User: The target is the pentacotripeptide-repeat region of a PRORP domain-containing protein from Pentapetalae.

Target sequence: MISAFCRGGCFEEAKQLARDFEAKYDKYDVVLLNSMLCAYCRTGDMESVIHVMRKLDELAISPDYNTFHILIKYFRKEKMYMLAYRTMVDMHKKGHQPEEELCSSLIFHLGKMRAHSEALCLQHVKDIAKDRCAMPFMRKFFIF

Starting minibinder sequence: QKALKRFLIRIIAAIIRRLIALGDDDDDDDDDFFSSGSIAIIIKYLKSIYDFAMDQLEKLAKKQ

Predicted structure:
């Protein structure tokens, strides 16, 4: 009971500190943006999550592995499986390999919502991690 | 200086991530009332470090 209230207080304090920083500074790096993104995701502040994503584009900051991982987990938690899918495809295009559990989880949910071509795409992404000697030519067929 | 500014920003990022980790570390379903007072103290401590880092950043901006 009390620890659940303290847990929510920690996330809200993290969000408030992120907002306070944004109010005073307009220069960022990807490490700070990831921390802010985590705070906004944990508090369910979708508007602020979208704001950070736009900031990445405006400032031409390259998302890193952690950026993608945070977003995919948040979108899955919010049951936004198509956004999670698109984020995972972009993660893979950028050369970062998603965790197998995330791939399997999204494949399952995409199948349930009849997004079969998206599920097949992620099955290929998952299989590439297992087949390190994969043929690059065949990979081009599935990634596009 | 650029290096010091980047370091202070990384401290702020670390403080935000530590607050998130505090919430995540308390993921045991059992109510552990012993940790609630300690969490509040840690939050105050982290906020004081945040305030110090923000003050240092402000001083660097004035120096330029």
């Amino acid at each position: 009971m009390i620890s659940a209230f303290c847990r929510g207080g920690c996330f809200e304090e993290a969000k408030q500190l992120a907002r306070d920083f944004e109010a005073k500074y307009d220069k960022y790096d990807v490490v700070l943006l990831n921390s802010m993104l985590c705070a906004y995701c944990r508090t369910g502040d979708m508007e602020s999550v979208i704001h950070v994503m736009r900031k990445l584009d405006e400032l031409a900051i390259s998302p890193d592995y952690n950026t993608f991982h945070i977003l995919i987990k948040y979108f899955r938690k919010e049951k936004m499986y198509m956004l999670a899918y698109r984020t995972m495809v972009d993660m893979h295009k950028k050369g970062h390999q998603p965790e197998e559990e995330l791939c399997s989880s999204l494949i399952f949910h995409l199948g349930k919502m009849r997004a079969h071509s998206e599920a097949l795409c992620l099955q290929h992404v998952k299989d590439i991690a297992k087949d390190r000697c994969a043929m690059p030519f065949m990979r081009k067929f599935f990634i596009f | 200086q650029k290096a010091l500014k980047r370091f202070l920003i990384r401290i702020i990022a670390a403080i935000i991530r530590r607050l998130i980790a505090l919430g995540d570390d308390d993921d045991d379903d059992d109510d552990d009332f012993f940790s609630s007072g300690s969490i509040a103290i840690i939050i105050k401590y982290l906020k004081s470090i945040y305030d110090f880092a923000m003050d240092q950043l402000e001083k660097l901006a004035k120096k330029q």

Advisor: All structures and binding outcomes here are predictions from modeled complexes, not measurements.

User: What does I9->W/R17->Y/L22->Y do in the binder's first helix?

Advisor: It is predicted to weaken binding sharply. In the starting design, I9 rests against target F21 and L32, R17 lies against target S35, and L22 grazes target C10. Three aromatic rings may be too much for this face, but the variant has no reliable pose to show which matters. The starting design remains the baseline.

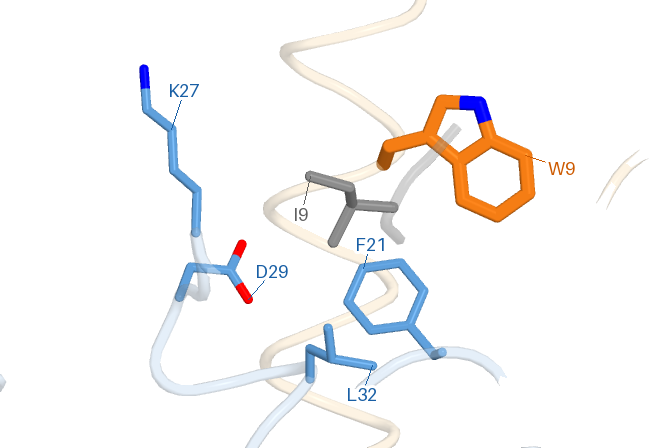
I9->W overlaid on the starting pose near target F21, K27, D29 and L32, with the old side chain gray, the new one orange and target residues blue. The close-ups each come from a single predicted structure, whose polar contacts are dashed; only those that persist from model to model count as bonds in the text.

User: How about S36->Q/A61->R in the second helix?

Advisor: Predicted affinity increases. S36 hardly reaches target I2 and C6, whereas the longer Q36 packs against both. A61 has no lasting contact, but R61 hydrogen-bonds to the backbone of target K24 and leans on target Y25. Extra reach at either end of the helix could explain the gain, and both changes enter the baseline.

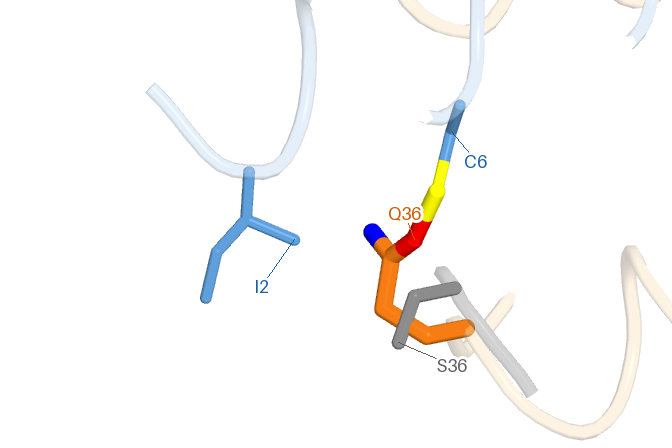
S36->Q beside target I2 and C6.

User: What happens with L19->W/R61->Q?

Advisor: This pair is predicted to destabilize the complex severely, so the baseline stands. Binder L19 sits against target E13, A14 and L17, where tryptophan may not fit. Glutamine is shorter than R61 and might lose its hold on target K24 and Y25. Both explanations are inferences, since no dependable pose emerges.

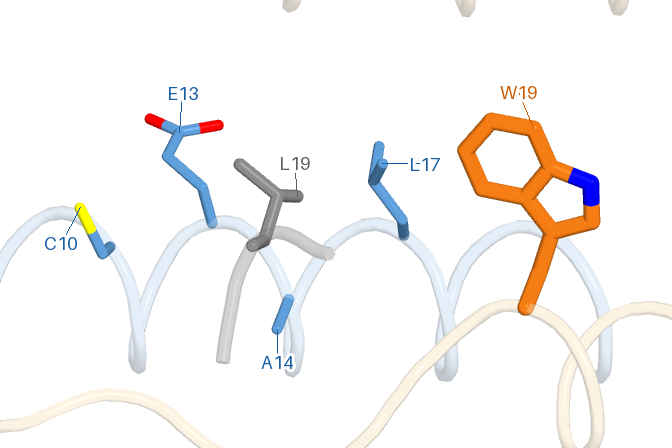
L19->W placed on the baseline pose near target C10, E13, A14 and L17.

User: And D26->A/D30->P, in the loop between the helices?

Advisor: These changes are predicted to strengthen binding. In the baseline, neither aspartate holds a steady target contact. A26 now nestles against target R7, while P30 still makes no lasting contact. The new packing may help, as may a stiffer, less acidic loop. Both are carried forward.

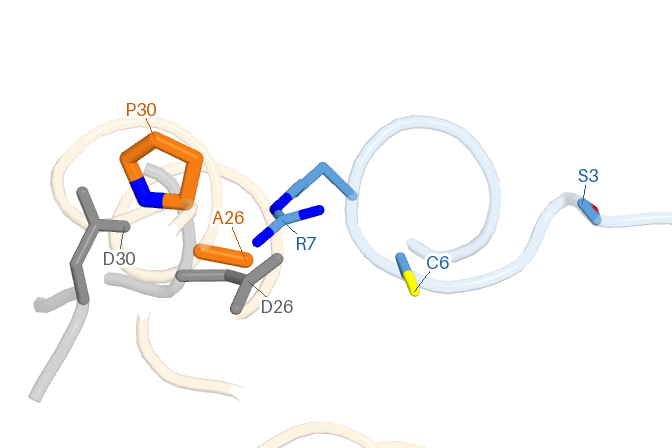
D26->A/D30->P with target S3, C6 and R7.

User: What comes of R10->E/D31->V?

Advisor: Predicted affinity decreases steeply, and neither change is kept. Binder R10 forms a salt bridge with target D29 and packs against target V31. Glutamate would turn that attraction into repulsion, making it the likelier cause. Binder D31 has no steady partner, though valine could alter the loop's shape.

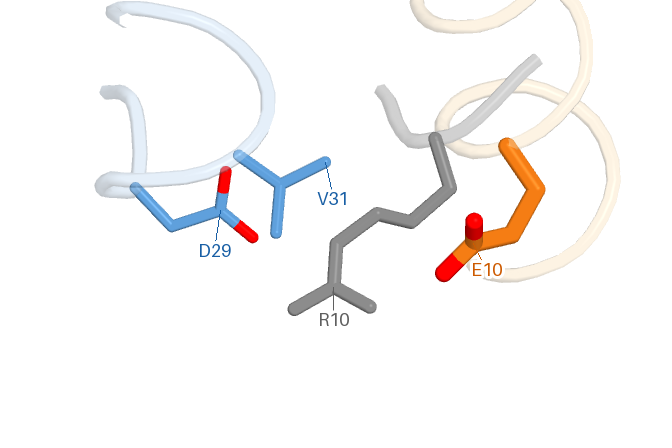
R10->E overlaid on the baseline pose beside target D29 and V31.

User: How does D24->Q/Y50->W/M54->L fare?

Advisor: It is predicted to weaken binding greatly. Glutamine cannot reproduce the salt bridge from binder D24 to target R42. Tryptophan lacks the hydroxyl of Y50, which hydrogen-bonds to the target backbone at L17 and F21. Leucine may fit target F21, K24 and Y25 less well than the flexible M54. Any of these could matter, and the baseline is unchanged.

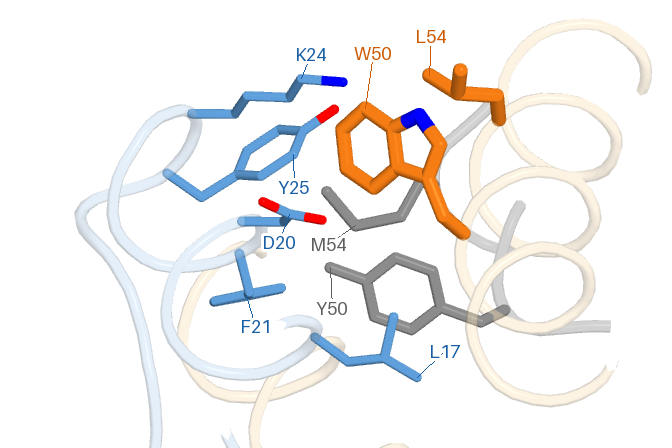
Y50->W/M54->L placed on the baseline pose near target L17, D20, F21, K24 and Y25.

User: What about I16->L/A26->K/E58->T?

Advisor: The set is predicted to destabilize the complex markedly and is dropped. Binder I16 fits against target L17, A18 and S35, where leucine's different branching may matter. Lysine at 26 would bring a positive charge near target R7, and threonine might lose the backbone hydrogen bond between E58 and target Y25. The effects cannot be separated.

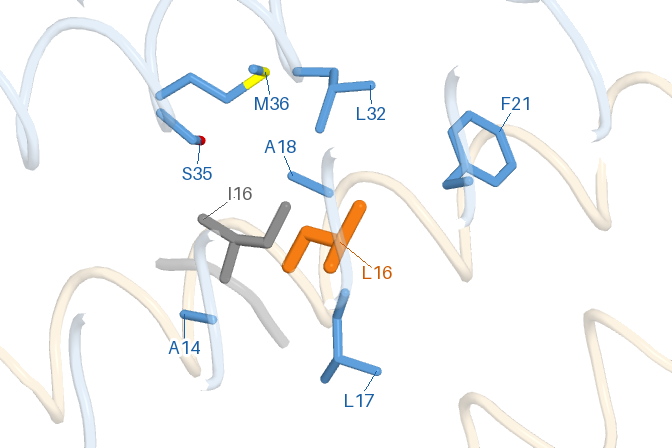
I16->L among target A14, L17, A18, F21, L32, S35 and M36.

User: What is the result of I9->V/I39->L?

Advisor: Predicted affinity decreases sharply, so both isoleucines stay. Binder I9 contacts target L32, and I39 only brushes target C10. Valine might leave a small gap, but these contacts do not readily explain so large a loss from such conservative changes.

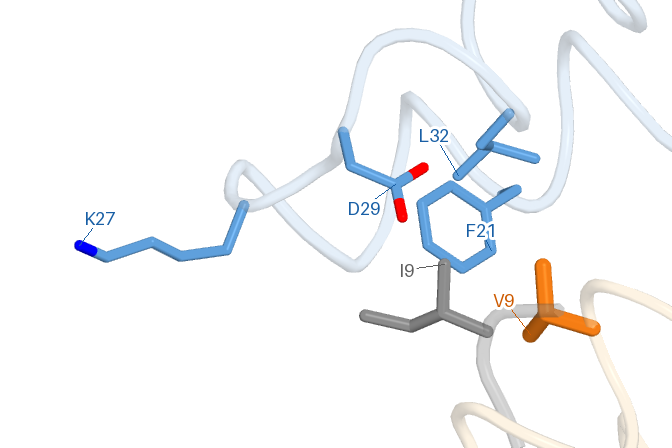
I9->V overlaid on the baseline pose near target F21, K27, D29 and L32.

User: And D27->E/F52->N?

Advisor: This variant is predicted to weaken binding substantially and is set aside. Binder D27 lies against target R7, and glutamate keeps its charge while adding length. F52 has no steady target contact, so the interface offers little explanation. Asparagine, a poor helix former, might unsettle the binder's own fold.

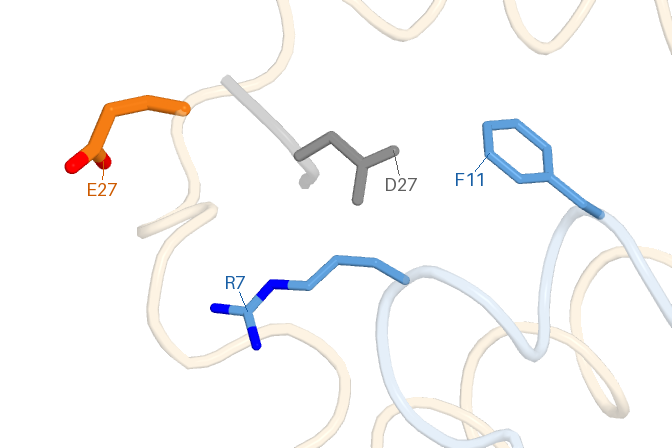
D27->E placed on the baseline pose beside target R7 and F11.

User: What does R17->I/L22->F/Y50->K do?

Advisor: It is predicted to destabilize the complex greatly. Isoleucine cannot supply the side-chain hydrogen bond from binder R17 to target S35, and phenylalanine adds bulk where L22 meets target C10. Lysine removes the Y50 ring that packs against target L17, along with its hydroxyl. No trustworthy pose distinguishes these possibilities, and the baseline holds.

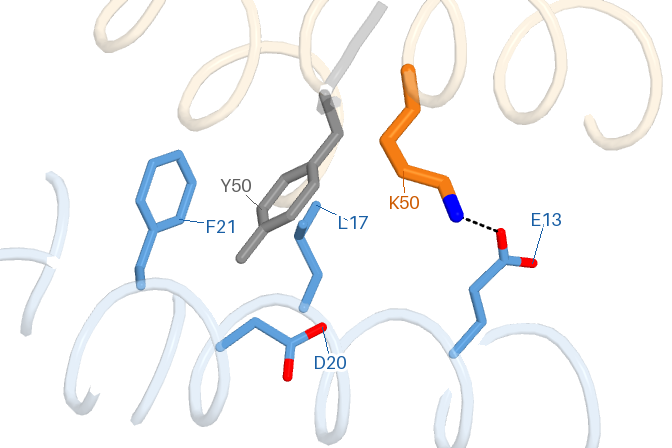
Y50->K near target E13, L17, D20 and F21.

User: How about R17->Y/K47->E?

Advisor: A large decrease in affinity is predicted, and both changes are discarded. Binder K47 forms a salt bridge with target E13, so glutamate would put two negative charges together. Tyrosine can hydrogen-bond, but its rigid ring may not meet target S35 as R17 does.

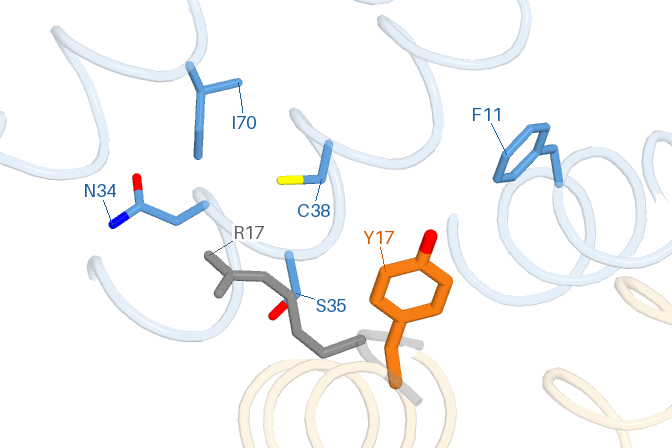
R17->Y overlaid on the baseline pose near target F11, N34, S35, C38 and I70.

User: What happens with A13->P/R17->D?

Advisor: Together they are predicted to weaken binding severely. Binder A13 tucks against target V31 and L32 and makes a backbone hydrogen bond with target S35. Proline would probably distort the helix there, while aspartate may be too short to replace R17 at target S35. Neither is adopted.

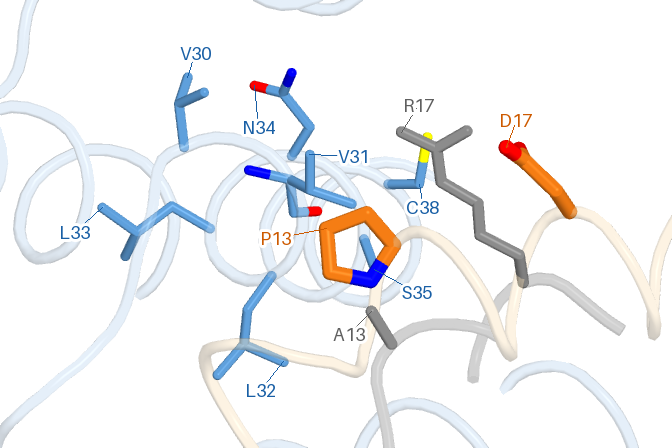
A13->P/R17->D placed on the baseline pose near target V31, L32, N34, S35 and C38.

User: And R17->F/G23->W?

Advisor: Predicted affinity decreases drastically, leaving the baseline as it is. Phenylalanine has no polar group to offer target S35. Binder G23 skims target R7, C10 and F11, and tryptophan may need more room than that spot allows.

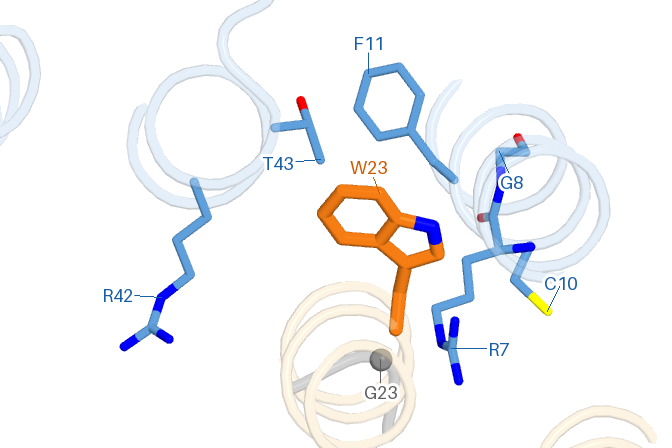
G23->W near target R7, C10, F11 and R42.

User: What comes of I12->K/A26->G?

Advisor: The pair is predicted to destabilize the complex considerably and is not retained. Binder I12 rests on target F21, so lysine would bring a charge into a hydrophobic contact. Glycine removes the methyl group that A26 sets against target R7 and may loosen the loop.

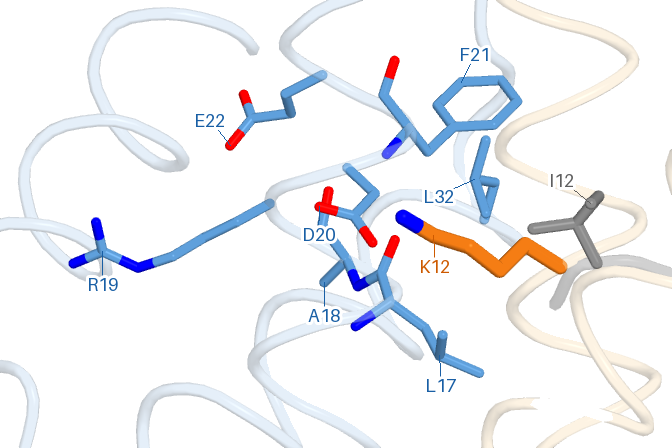
I12->K overlaid on the baseline pose near target L17, A18, F21 and L32.

User: How does K5->P/G23->L fare?

Advisor: It is predicted to weaken binding by a wide margin. Binder K5 makes only glancing contact with target K27, so proline's strain on the helix seems more relevant than any lost interaction. Leucine at 23, like tryptophan, may crowd target R7, C10 and F11, though neither is tested alone. The baseline stays.

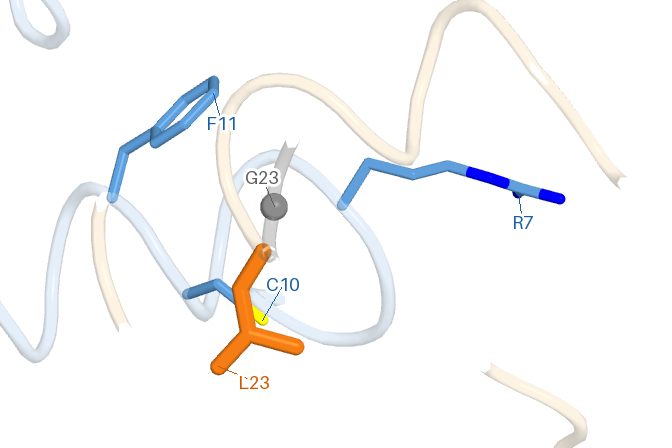
K5->P's partner change, G23->L, placed on the baseline pose near target R7, C10 and F11.

User: What about R17->Q/L19->V?

Advisor: This combination is predicted to stabilize the complex and becomes the baseline. Q17 keeps arginine's hydrogen bond and packing with target S35, suggesting that a flexible polar side chain suffices without a charge. V19 retains target E13 and A14 but trades target L17 for C10.

Nearby, binder I20 gains contact with target A14, and G23 and D24 gain backbone hydrogen bonds with target R7. Binder L22 loses target C10, and D27 loses target R7. The smaller valine may let the helix settle differently, although the gain belongs to the pair.

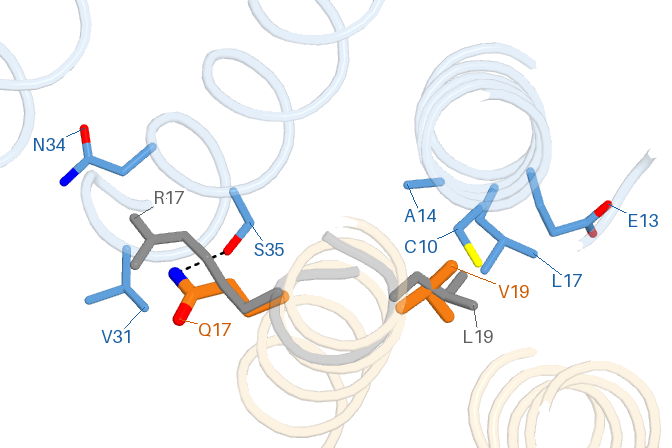
R17->Q/L19->V with target C10, E13, A14, L17 and S35.

User: What is the result of A13->F/D24->K?

Advisor: Predicted affinity decreases sharply, and the baseline keeps both original residues. Phenylalanine probably overfills the space A13 occupies against target V31 and L32. Binder D24 now forms salt bridges with both target R7 and R42, which lysine would be expected to repel.

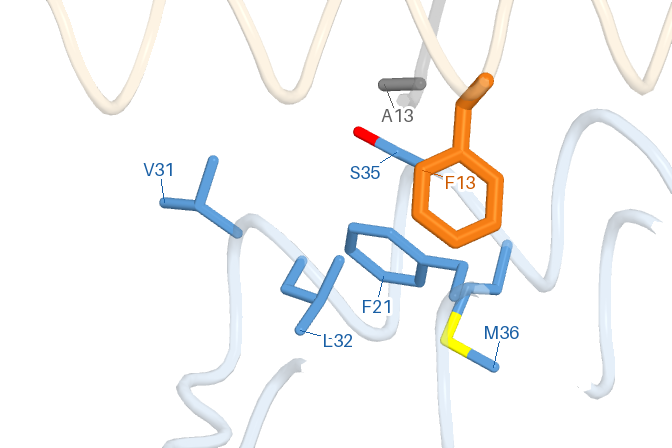
A13->F among target F21, V31, L32, S35 and M36.

User: And K5->E/D31->G/E58->L?

Advisor: These changes are predicted to strengthen binding, and all three are kept. K5 has no steady contact in the baseline, whereas E5 hydrogen-bonds to target Y25 and packs against it and target K27, whose positive charge plausibly suits glutamate. E58 only grazes target Y25, while L58 lies against target K24, perhaps using its hydrocarbon stem. Position 31 has no lasting contact either way, and binder D28 loses its contact with target R7. No single change can take the credit.

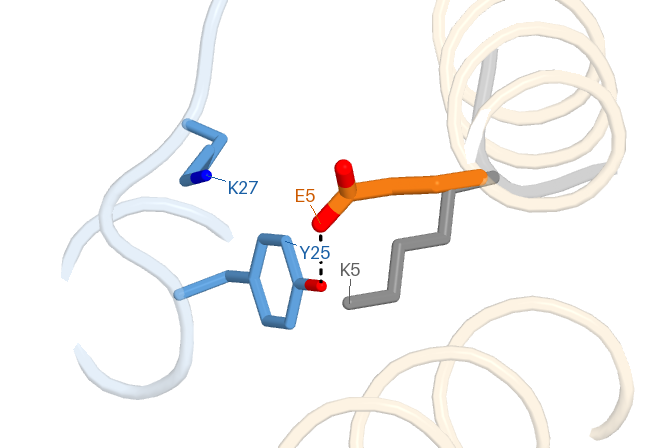
K5->E beside target Y25 and K27.

User: Which design comes out best overall?

Advisor: That last variant does, with a confidently modeled interface and far higher predicted affinity than the start. It carries K5->E/R17->Q/L19->V/D26->A/D30->P/D31->G/S36->Q/E58->L/A61->R, although Q36 no longer makes a steady interface contact.

Final sequence: QKALERFLIRIIAAIIQRVIALGDDADDDPGDFFSQGSIAIIIKYLKSIYDFAMDQLLKLRKKQ

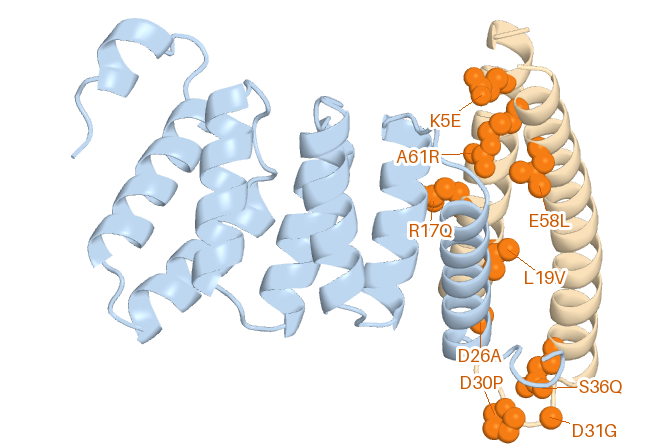
The whole final complex, with the target pale blue, the binder pale orange and side chains that differ from the start as orange spheres.

User: What does this target want from a binder?

Advisor: The predictions favor a closely fitted hydrophobic face on the first helix. Binder I9, I12 and I16 cover target L32, F21, L17 and A18, while I20 reaches target A14, C38 and A39. Small residues suit the spaces alongside them: alanine at 13, valine at 19 and glycine at 23.

Around that face, they favor complementary charges, with binder R10 opposite target D29, D24 between target R7 and R42, and K47 opposite target E13. Flexible polar side chains suit binder positions 17 and 5, with glutamine meeting target S35 and glutamate meeting target Y25.

On the second helix, binder Y50 offers both a ring and a hydroxyl to the target's L17 to F21 stretch. Hydrophobic M54, L57 and L58 cover the patch formed by target F21, K24 and Y25. The long, basic R61 reaches the backbone of target K24 and forms a salt bridge with target D26.

The predictions argue against added bulk at binder positions 13, 19 and 23, aromatics at 17, proline in the first helix, a charge at 12 and reversed salt bridges. Because every variant combines changes, these preferences for individual positions remain inferences.